Shaping an antibody Fv against a WWE domain-containing protein

The surface that the binder covers on this WWE domain-containing protein from Adineta ricciae is a patchwork of helix, strand and loop. It is rich in lysine and arginine, with acidic and hydrophobic side chains among them.

Target sequence: MTSCFALYKNTHSLKRKKEERNFFFSKTQWQTKTNAVPDWKPYDSSDNNKIEQAFKAGKNKADLANHAIHLKERMQVHKADFNKQRPVKREVKT

Starting antibody Fv: VH: EVQLQESGTELVKPGASVKISCKASGYTFTNYNMHWVKQRPEQGLEWIGYIYPSDGETKYNEKFKVKATLTADQSSSTAYMQLNSLTSEDSAVYFCKREGELKTGIEYWGQGTTLTVSS VL: DIELTQSPSSLSASLGGKVTITCKASQDLENYLGWYQHKPGKGPRLLIHYANTLVPGIPSRFRGSGSGRDYSFSISNLEGGDIATYYCLQDNYGETFGGGTKLEIK

Predicted structure:
């Protein structure tokens, strides 16, 4: 199993700061592990936004249509079949 | 078999610090968050925080963010919690808990460490 | 911070009876709520996770239900071994335990 350091690097720093006057957007891409090449598949933009919003809000979980993203466990889980689990990771593209 | 063995019962004076250990065996220590929970008879259970041993990332209950420091030593498969500036309010049983399996919810608890802070 | 209000704080019931405990959250938990049993001298035991899913080995007379901010837990056909304190736990926003419910059986 590959350790995905980026999944939780900001867990305790996700407190909201209401006093920020300027904000910067970084491009972030969440990916899930597959058995194919390449072995990491990016989420589409809609799902990526949902996951990133949950992550920045300090949530442990993000709900997608058919999957739950367990941010603190670093795993995607199929809602109808818990045996279908895939690692996830977060990357900041520069 | 998964086991979590905590350090022994502690009797300490106010103002001191203590470091409670939780030695893990029977699974890959770096693959699961380790949680800490405080139990007092009249206040029930309180979540303190967790650490991910692979990279040392932590998340704390804000109530404990100044009081507690979580660390992990991968080489000994041991998680630690240091409690500082002890008062009688810190007298409690402290549990370590390995995060549960996603499918089943199966989790593992240490036996508990009783901390008594008295003058 | 999530507030998690558990009711009642204590209750007494008869063998073979049924009890219900409720847990109300300050925010939508998206079903990320579990139920623990805690007996003196033992570590807590997770009975139900994700609002209504039994942990393996837990009897089906333990049940969870609810969604959003409002969750319920029931024990049917009460046995003497059910004497314990019960806690809800939310794990969508860090973790928060409810205040607990002491169950006594006459």
């Amino acid at each position: 199993m590959t350790s995905c350091f980026a999944l939780y690097k900001n867990t305790h720093s996700l407190k909201r700061k209401k006093e920020e006057r300027n904000f910067f957007f970084s491009k972030t891409q969440w990916q899930t592990k597959t058995n194919a090449v390449p072995d990491w598949k990016p989420y589409d933009s809609s799902d990526n936004n949902k996951i990133e919003q949950a992550f920045k809000a300090g949530k442990n979980k993000a709900d997608l249509a058919n999957h739950a993203i367990h941010l603190k466990e670093r795993m995607q889980v199929h809602k109808a079949d818990f045996n279908k689990q895939r690692p996830v990771k977060r990357e900041v593209k520069t | 078999e998964v086991q979590l063995q905590e350090s022994g019962t502690e009797l300490v004076k106010p103002g001191a610090s203590v470091k409670i250990s939780c030695k893990a065996s029977g699974y890959t220590f770096t693959n699961y968050n380790m949680h800490w929970v405080k139990q007092r008879p009249e206040q029930g259970l309180e979540w303190i925080g967790y650490i991910y041993p692979s990279d040392g990332e932590t998340k704390y209950n804000e109530k404990f963010k100044v009081k507690a420091t979580l660390t992990a030593d991968q080489s000994s498969s041991t998680a630690y919690m240091q409690l500082n500036s002890l008062t009688s309010e810190d007298s409690a049983v402290y549990f370590c808990k390995r995060e549960g399996e996603l499918k089943t919810g199966i989790e593992y608890w240490g036996q508990g460490t009783t901390l008594t802070v008295s003058s | 911070d999530i507030e998690l209000t558990q009711s009642p704080s204590s209750l007494s019931a008869s063998l073979g009876g049924k009890v219900t405990i409720t847990c109300k959250a300050s925010q939508d938990l998206e079903n990320y709520l579990g139920w623990y049993q805690h007996k003196p001298g033992k570590g807590p035991r997770l009975l139900i996770h994700y609002a209504n899913t039994l942990v393996p080995g837990i009897p089906s007379r333990f049940r969870g239900s609810g969604s959003g901010r409002d969750y319920s837990f029931s024990i049917s056909n009460l046995e003497g071994g059910d004497i314990a304190t019960y806690y809800c736990l939310q794990d969508n926003y860090g973790e928060t335990f409810g205040g607990g419910t002491k169950l006594e059986i006459k």

Residues are numbered sequentially along each chain, not by an antibody convention. Every structure and outcome here is a computed view of the interface, and none comes from a laboratory measurement. Each trial alters the best design so far and is compared with it.

Trial 1 combines heavy-chain Y52->E + light-chain D91->S. The tyrosine, in CDR-H2, rests against target R74. The aspartate, in CDR-L3, forms a salt bridge with target K72 and hydrogen-bonds through its backbone to target N60. The pair is predicted to impair binding severely and is dropped. No reliable placement emerges for the variant. Losing the ring or the salt bridge could be responsible, but the two cannot be separated.

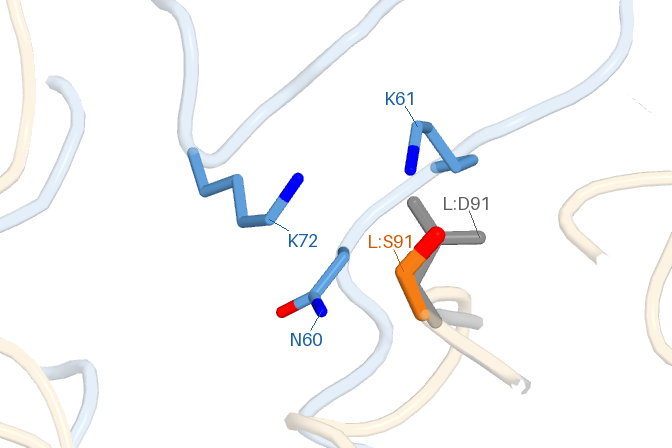
Light-chain D91->S overlaid on the earlier pose near target N60, K61 and K72, with the old side chain gray, the new one orange and target residues blue. Each close-up shows one of several predicted models, with close polar atoms joined by dashes; the description keeps to bonds found in a majority of the models.

Trial 2 makes heavy-chain Y50->Q in CDR-H2, where the tyrosine lies against target K72. If the binder acquires this substitution, the complex is expected to be less stable, so tyrosine stays. The variant's position on the target is uncertain. An aromatic face can support a lysine's long hydrocarbon stem, which flexible, polar glutamine plausibly does less well.

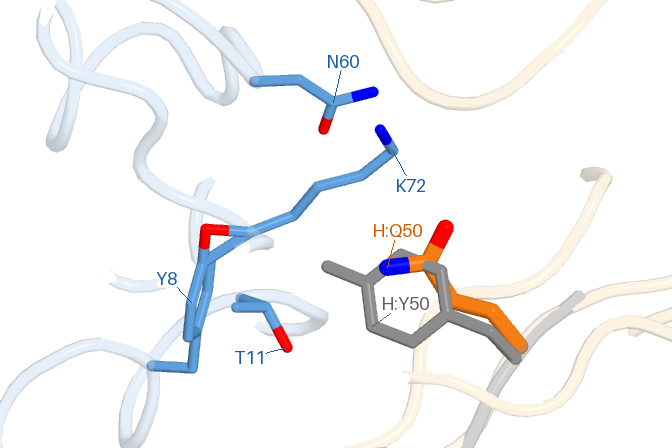
Heavy-chain Y50->Q overlaid on the earlier pose, with target Y8, T11, N60 and K72.

Trial 3 makes heavy-chain N33->G in CDR-H1. The asparagine hydrogen-bonds to target R74 and to the backbone of target K72. The variant behaves as an improved binder in the prediction and is carried forward. Glycine makes no lasting contact, but the Fv settles differently. Heavy-chain D55 and E57 gain salt bridges to target R74 and R90, respectively, and heavy-chain K59 moves its hydrogen bond from the backbone of target G58 to that of target F55. Light-chain E30 loses its bridge to target K59. Removing the side chain seems to make room for a better overall fit.

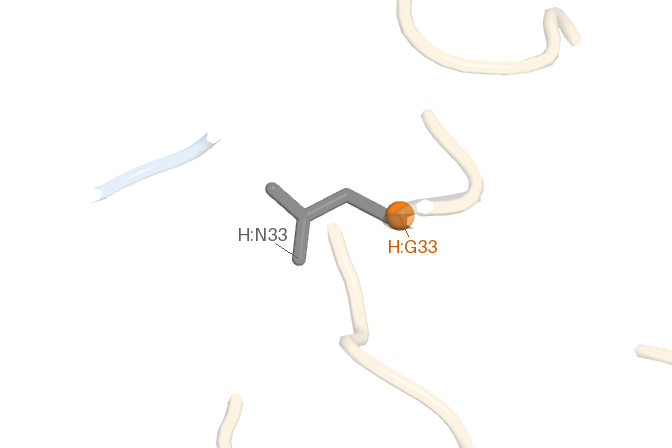
Heavy-chain N33->G, with the old binder overlaid on the new pose and no target residue close enough to draw.

Trial 4 combines heavy-chain G100->I + K103->F in CDR-H3. The glycine only grazes target E73, while the lysine leans on target F82 and hydrogen-bonds to target N83. These substitutions are expected to weaken binding greatly and are discarded. Isoleucine gains no real contact, and phenylalanine lies against target Q85 instead. The Fv moves, costing heavy-chain E57 its bridge to target R90 and heavy-chain K59 its hold on target F55. Either added bulk or the lost hydrogen bond might explain this.

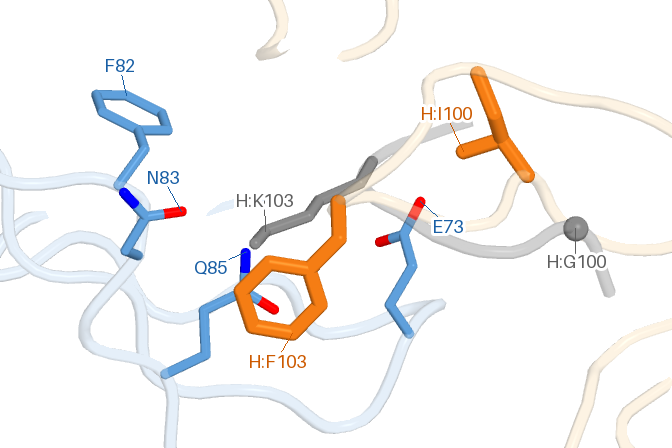
Heavy-chain G100->I + K103->F with target E73, F82, N83 and Q85.

Trial 5 combines light-chain Y32->F + N92->S. The tyrosine, in CDR-L1, sits against target K61 and H70, and the asparagine, in CDR-L3, forms a backbone-to-backbone hydrogen bond with target N60. With both substitutions, the complex is predicted to be more stable, and both are kept. The new residues make the same contacts as the old, so the contacts do not explain the gain, and this trial cannot credit either alone.

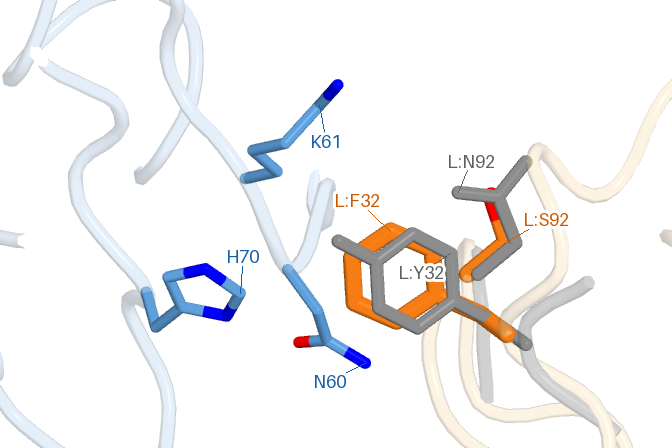
Light-chain Y32->F + N92->S with target N60, K61 and H70.

Trial 6 makes light-chain S92->N, restoring the original residue where serine bonds through its backbone to target N60. The variant is modelled as a poorer binder, so serine remains. Asparagine keeps that bond and adds one to the backbone of target K61, but the Fv repositions. Heavy-chain Y52 and D55 leave target R74 for target K72, which heavy-chain Y50 no longer touches. Serine therefore appears to matter in its own right, perhaps because it is smaller.

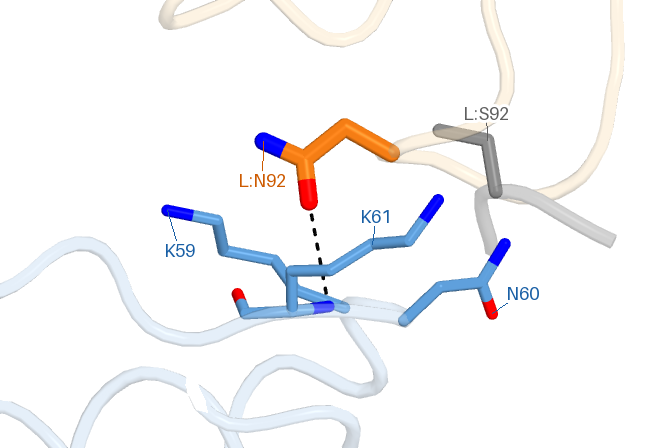
Light-chain S92->N with target K59, N60 and K61.

Trial 7 makes heavy-chain K59->D in CDR-H2. The lysine rests on target F55 and hydrogen-bonds to its backbone. This substitution is predicted to damage binding badly and is not kept. Aspartate finds no steady partner, and the displaced Fv loses the contacts of heavy-chain Y52 and D55 with target R74. A short carboxylate can neither match lysine's reach nor donate a hydrogen bond to a backbone carbonyl, which likely outweighs its attraction to a basic surface.

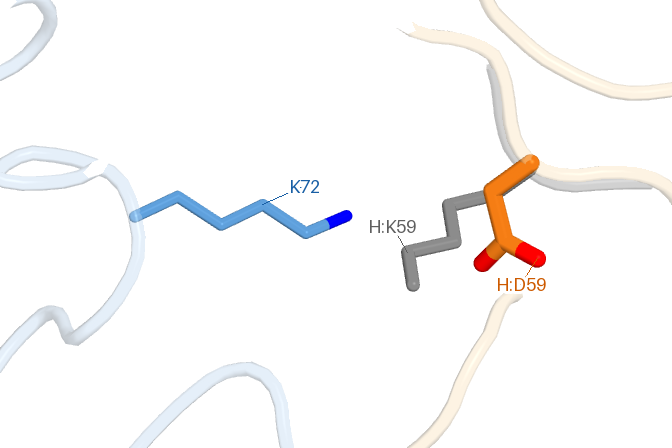
Heavy-chain K59->D near target K72, with the old binder overlaid on the new pose.

Trial 8 combines light-chain E30->L + E95->D. In the best design so far, the first glutamate, in CDR-L1, pairs with target K61 while lying near the similarly charged target D63. The second, in CDR-L3, pairs with target K72. Given these substitutions, the complex is expected to be far less stable, and both glutamates stay. The variant has no dependable pose. Leucine removes a charge and aspartate shortens another's reach, so either could break a useful salt bridge.

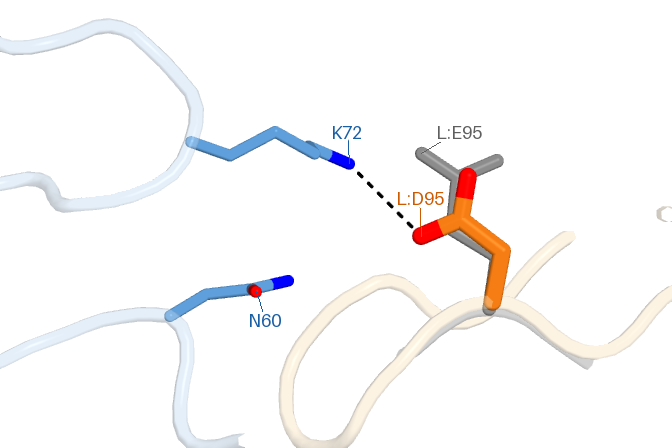
Light-chain E95->D with target N60 and K72.

Trial 9 makes light-chain G94->P in CDR-L3, where the glycine backbone hydrogen-bonds to target G58 and N60. The variant is predicted to be a much poorer binder and is set aside. Proline makes no stable contact, and heavy-chain Y50 loses target K72 while light-chain E30 loses its bridge to target K61. Proline lacks an amide hydrogen and restricts backbone angles, both likely obstacles to pairing with this target loop.

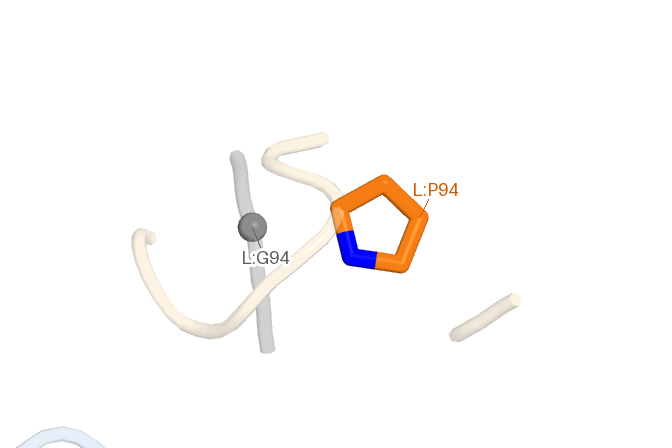
Light-chain G94->P, with the old binder overlaid on the new pose and no target residue near enough to show.

Trial 10 makes light-chain D91->F. The aspartate bonds through its backbone to target N60 and both touches and forms a salt bridge with target K72, but it also lies near the negative target E73. The substitution is predicted to improve binding and is carried forward. Phenylalanine keeps the backbone bond and rests against target K72, and light-chain Y50 gains a hydrogen bond to target H70. The ring may cover the lysine's stem while relieving repulsion, something the small serine of trial 1 could do only in part. Heavy-chain E99 and light-chain E95 still balance the lysine's charge.

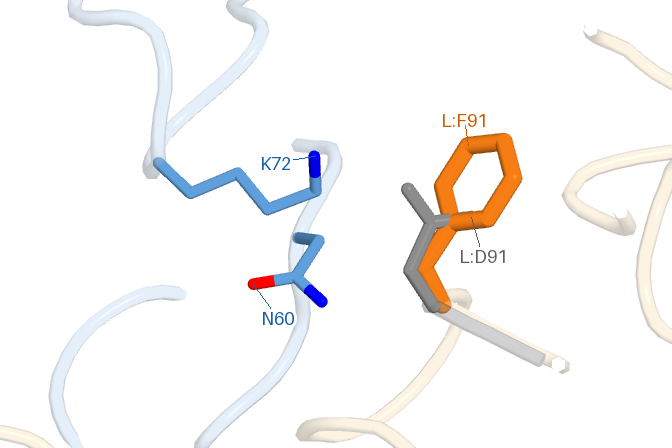
Light-chain D91->F with target N60 and K72.

Trial 11 makes heavy-chain E99->Q in CDR-H3. This glutamate also touches target K72 and E73, forming a salt bridge with the first despite the second's negative charge. With glutamine, the complex is computed to be less stable, so glutamate is retained. The new residue contacts only target E73. Here the salt bridge seems worth more than relief from repulsion, since a neutral side chain of similar shape does not hold the lysine.

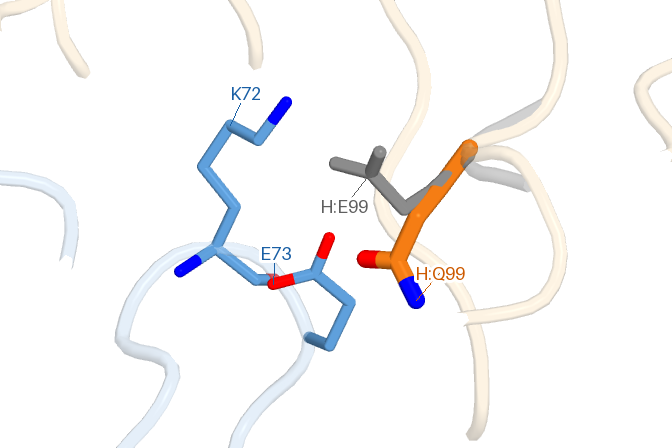
Heavy-chain E99->Q with target K72 and E73.

Trial 12 combines heavy-chain E57->D + light-chain S92->N. The glutamate, in CDR-H2, lies against target F55 and R90 and forms a salt bridge with the arginine, while the serine backbone bonds to target N60. The variant behaves as a weaker binder in the prediction and is dropped. Aspartate still touches target F55 and bridges both target R74 and R90, but no longer nestles against the latter. Asparagine keeps the backbone bond. Because it was unfavorable alone in trial 6, the aspartate's own effect is unclear.

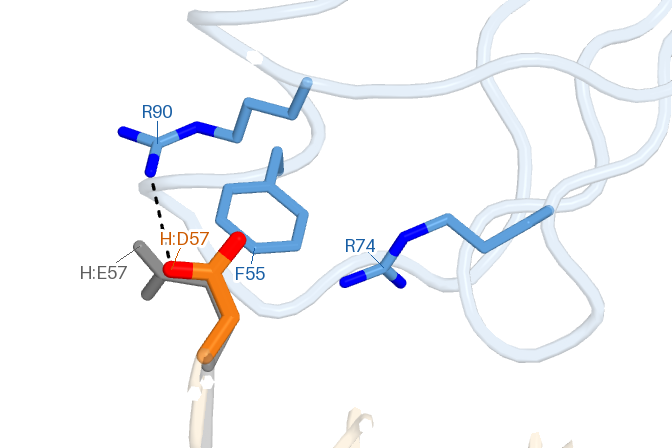
Heavy-chain E57->D with target F55, R74 and R90.

Trial 13 makes light-chain S92->N alone, now beside light-chain F91, with the serine backbone still bonded to target N60. The substitution is expected to impair binding and is not adopted. Asparagine retains that bond and adds one to target K59, and light-chain Y93 gains contact with target G58. These additions do not explain the decline, and they show that an extra hydrogen bond need not help.

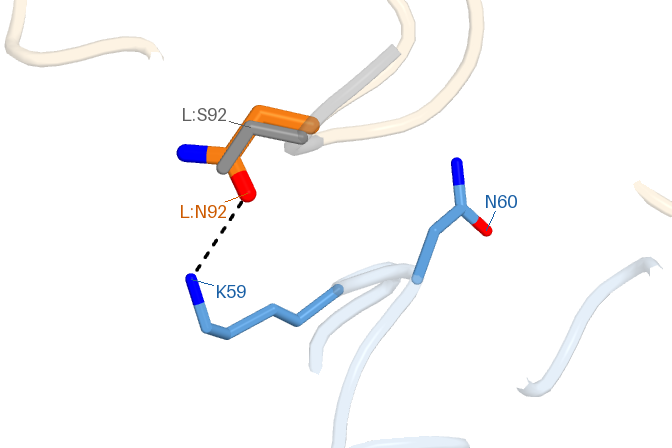
Light-chain S92->N with target K59 and N60.

Trial 14 makes light-chain Y93->D in CDR-L3, where the ring lies along target K59. If the binder takes on this substitution, the complex is expected to be much less stable, so tyrosine stays. The variant cannot be placed with confidence. Although aspartate complements lysine in charge, it probably cannot replace the broad surface that tyrosine offers.

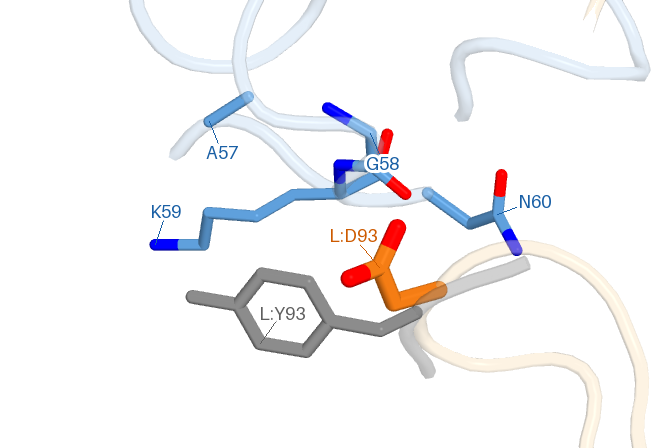
Light-chain Y93->D overlaid on the earlier pose, with target A57, G58, K59 and N60.

Trial 15 combines heavy-chain D55->L + light-chain F32->Y. The aspartate, in CDR-H2, forms a salt bridge with target R74, and the phenylalanine sits against target K61 and H70. The variant is modelled as a severely compromised binder and is discarded. Tyrosine keeps the ring's contacts, whereas leucine merely brushes target R90, E91 and V92. Heavy-chain E57 picks up a bridge to target R74, but heavy-chain Y50 loses its hydrogen bond there. The missing aspartate is a plausible cause, though neither substitution is isolated.

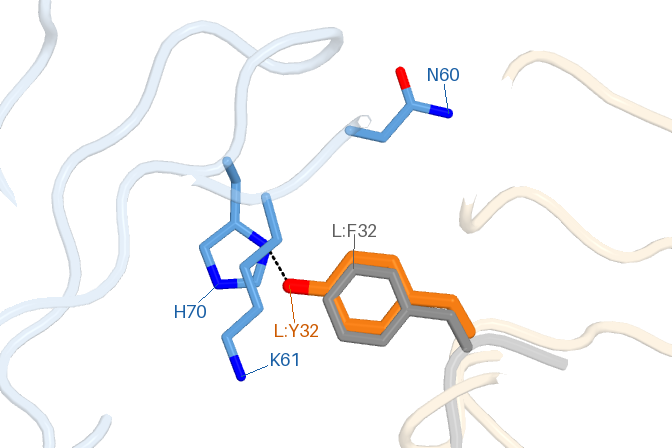
Light-chain F32->Y with target N60, K61 and H70.

Trial 16 combines heavy-chain E99->L + light-chain Y93->F. The glutamate touches target E73 and pairs with target K72, and the tyrosine rests on target K59. Together the substitutions are predicted to reduce binding sharply, and neither is kept. No trustworthy pose results. Losing the glutamate's charge fits trial 11, but the tyrosine's missing hydroxyl may also count.

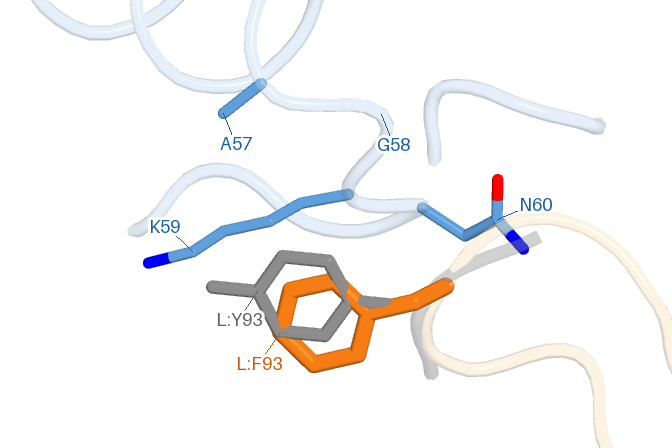
Light-chain Y93->F with target A57, G58, K59 and N60.

Trial 17 combines heavy-chain Y52->D + K59->V. The tyrosine lies against target R74, and the lysine touches target F55 and bonds to its backbone. With this pair, the complex is predicted to be far less stable, and the design stays unchanged. The binding arrangement is unresolved. Loss of the ring and loss of the lysine echo trials 1 and 7, respectively, and either may contribute.

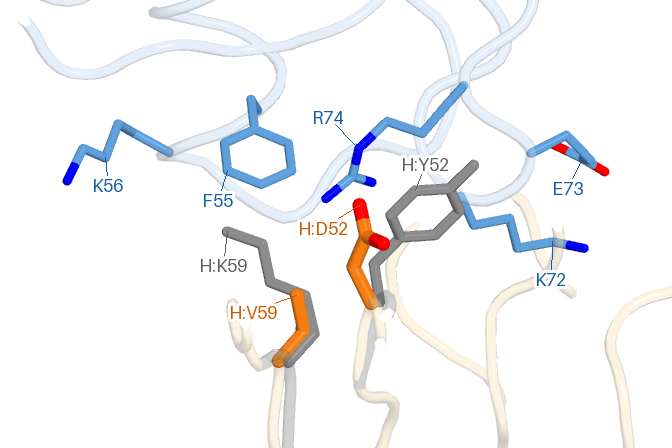
Heavy-chain Y52->D + K59->V overlaid on the earlier pose, with target F55, K56, K72, E73 and R74.

Trial 18 makes heavy-chain K103->R, where the lysine leans on target F82 and hydrogen-bonds to target N83. The variant is predicted to bind about as well as the best design so far, which keeps its lysine. Arginine preserves both contacts, presumably because it too has a long stem ending in a hydrogen-bond donor.

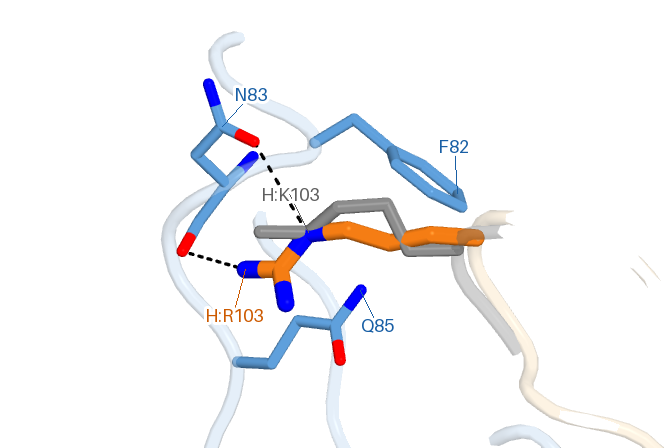
Heavy-chain K103->R with target F82, N83 and Q85.

The best design overall comes from trial 10 and carries heavy-chain N33->G with light-chain Y32->F + D91->F + N92->S. It is predicted to bind far better than the starting Fv, and its interface is modelled with confidence.

Final sequence: VH: EVQLQESGTELVKPGASVKISCKASGYTFTNYGMHWVKQRPEQGLEWIGYIYPSDGETKYNEKFKVKATLTADQSSSTAYMQLNSLTSEDSAVYFCKREGELKTGIEYWGQGTTLTVSS VL: DIELTQSPSSLSASLGGKVTITCKASQDLENFLGWYQHKPGKGPRLLIHYANTLVPGIPSRFRGSGSGRDYSFSISNLEGGDIATYYCLQFSYGETFGGGTKLEIK

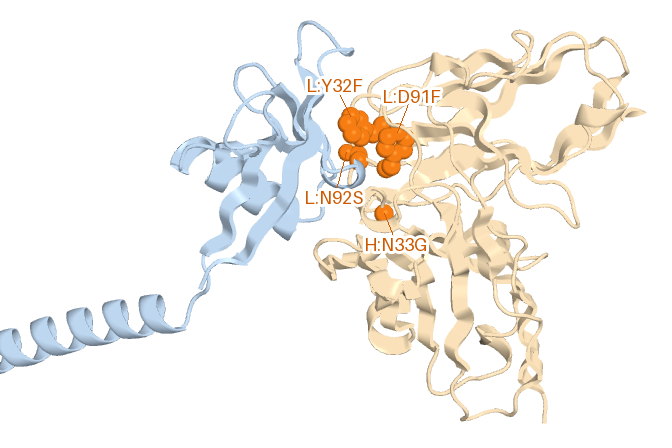
The whole final complex, with the target pale blue, the binder pale orange and side chains that differ from the start as orange spheres.

The predictions favor meeting this target's basic residues with both rings and acids. Target K72 is held by aromatic heavy-chain Y50 and light-chain F91, together with acidic heavy-chain E99 and light-chain E95. Target R74 meets heavy-chain Y50, Y52 and D55, target R90 meets heavy-chain E57, and target K61 meets light-chain E30 and F32. Among these, single substitutions support the rings at heavy-chain 50 and light-chain 91 and the charge at heavy-chain 99. The others rest on contacts and combined substitutions.

Along the target loop from G58 to N60, the predictions favor backbone pairing with CDR-L3, using serine at light-chain 92, tyrosine at 93 and glycine at 94. On the heavy chain, they favor glycine at 33, lysine at 59 to reach target F55, and lysine or arginine at 103 beside target F82 and N83. Heavy-chain L102, which is never varied, supplies hydrophobic contact around target M75 and F82. The predictions disfavor asparagine at light-chain 92, proline at light-chain 94, and aspartate at light-chain 93 or heavy-chain 59, where opposite charge appears to be a poor exchange for shape, reach and hydrogen bonding.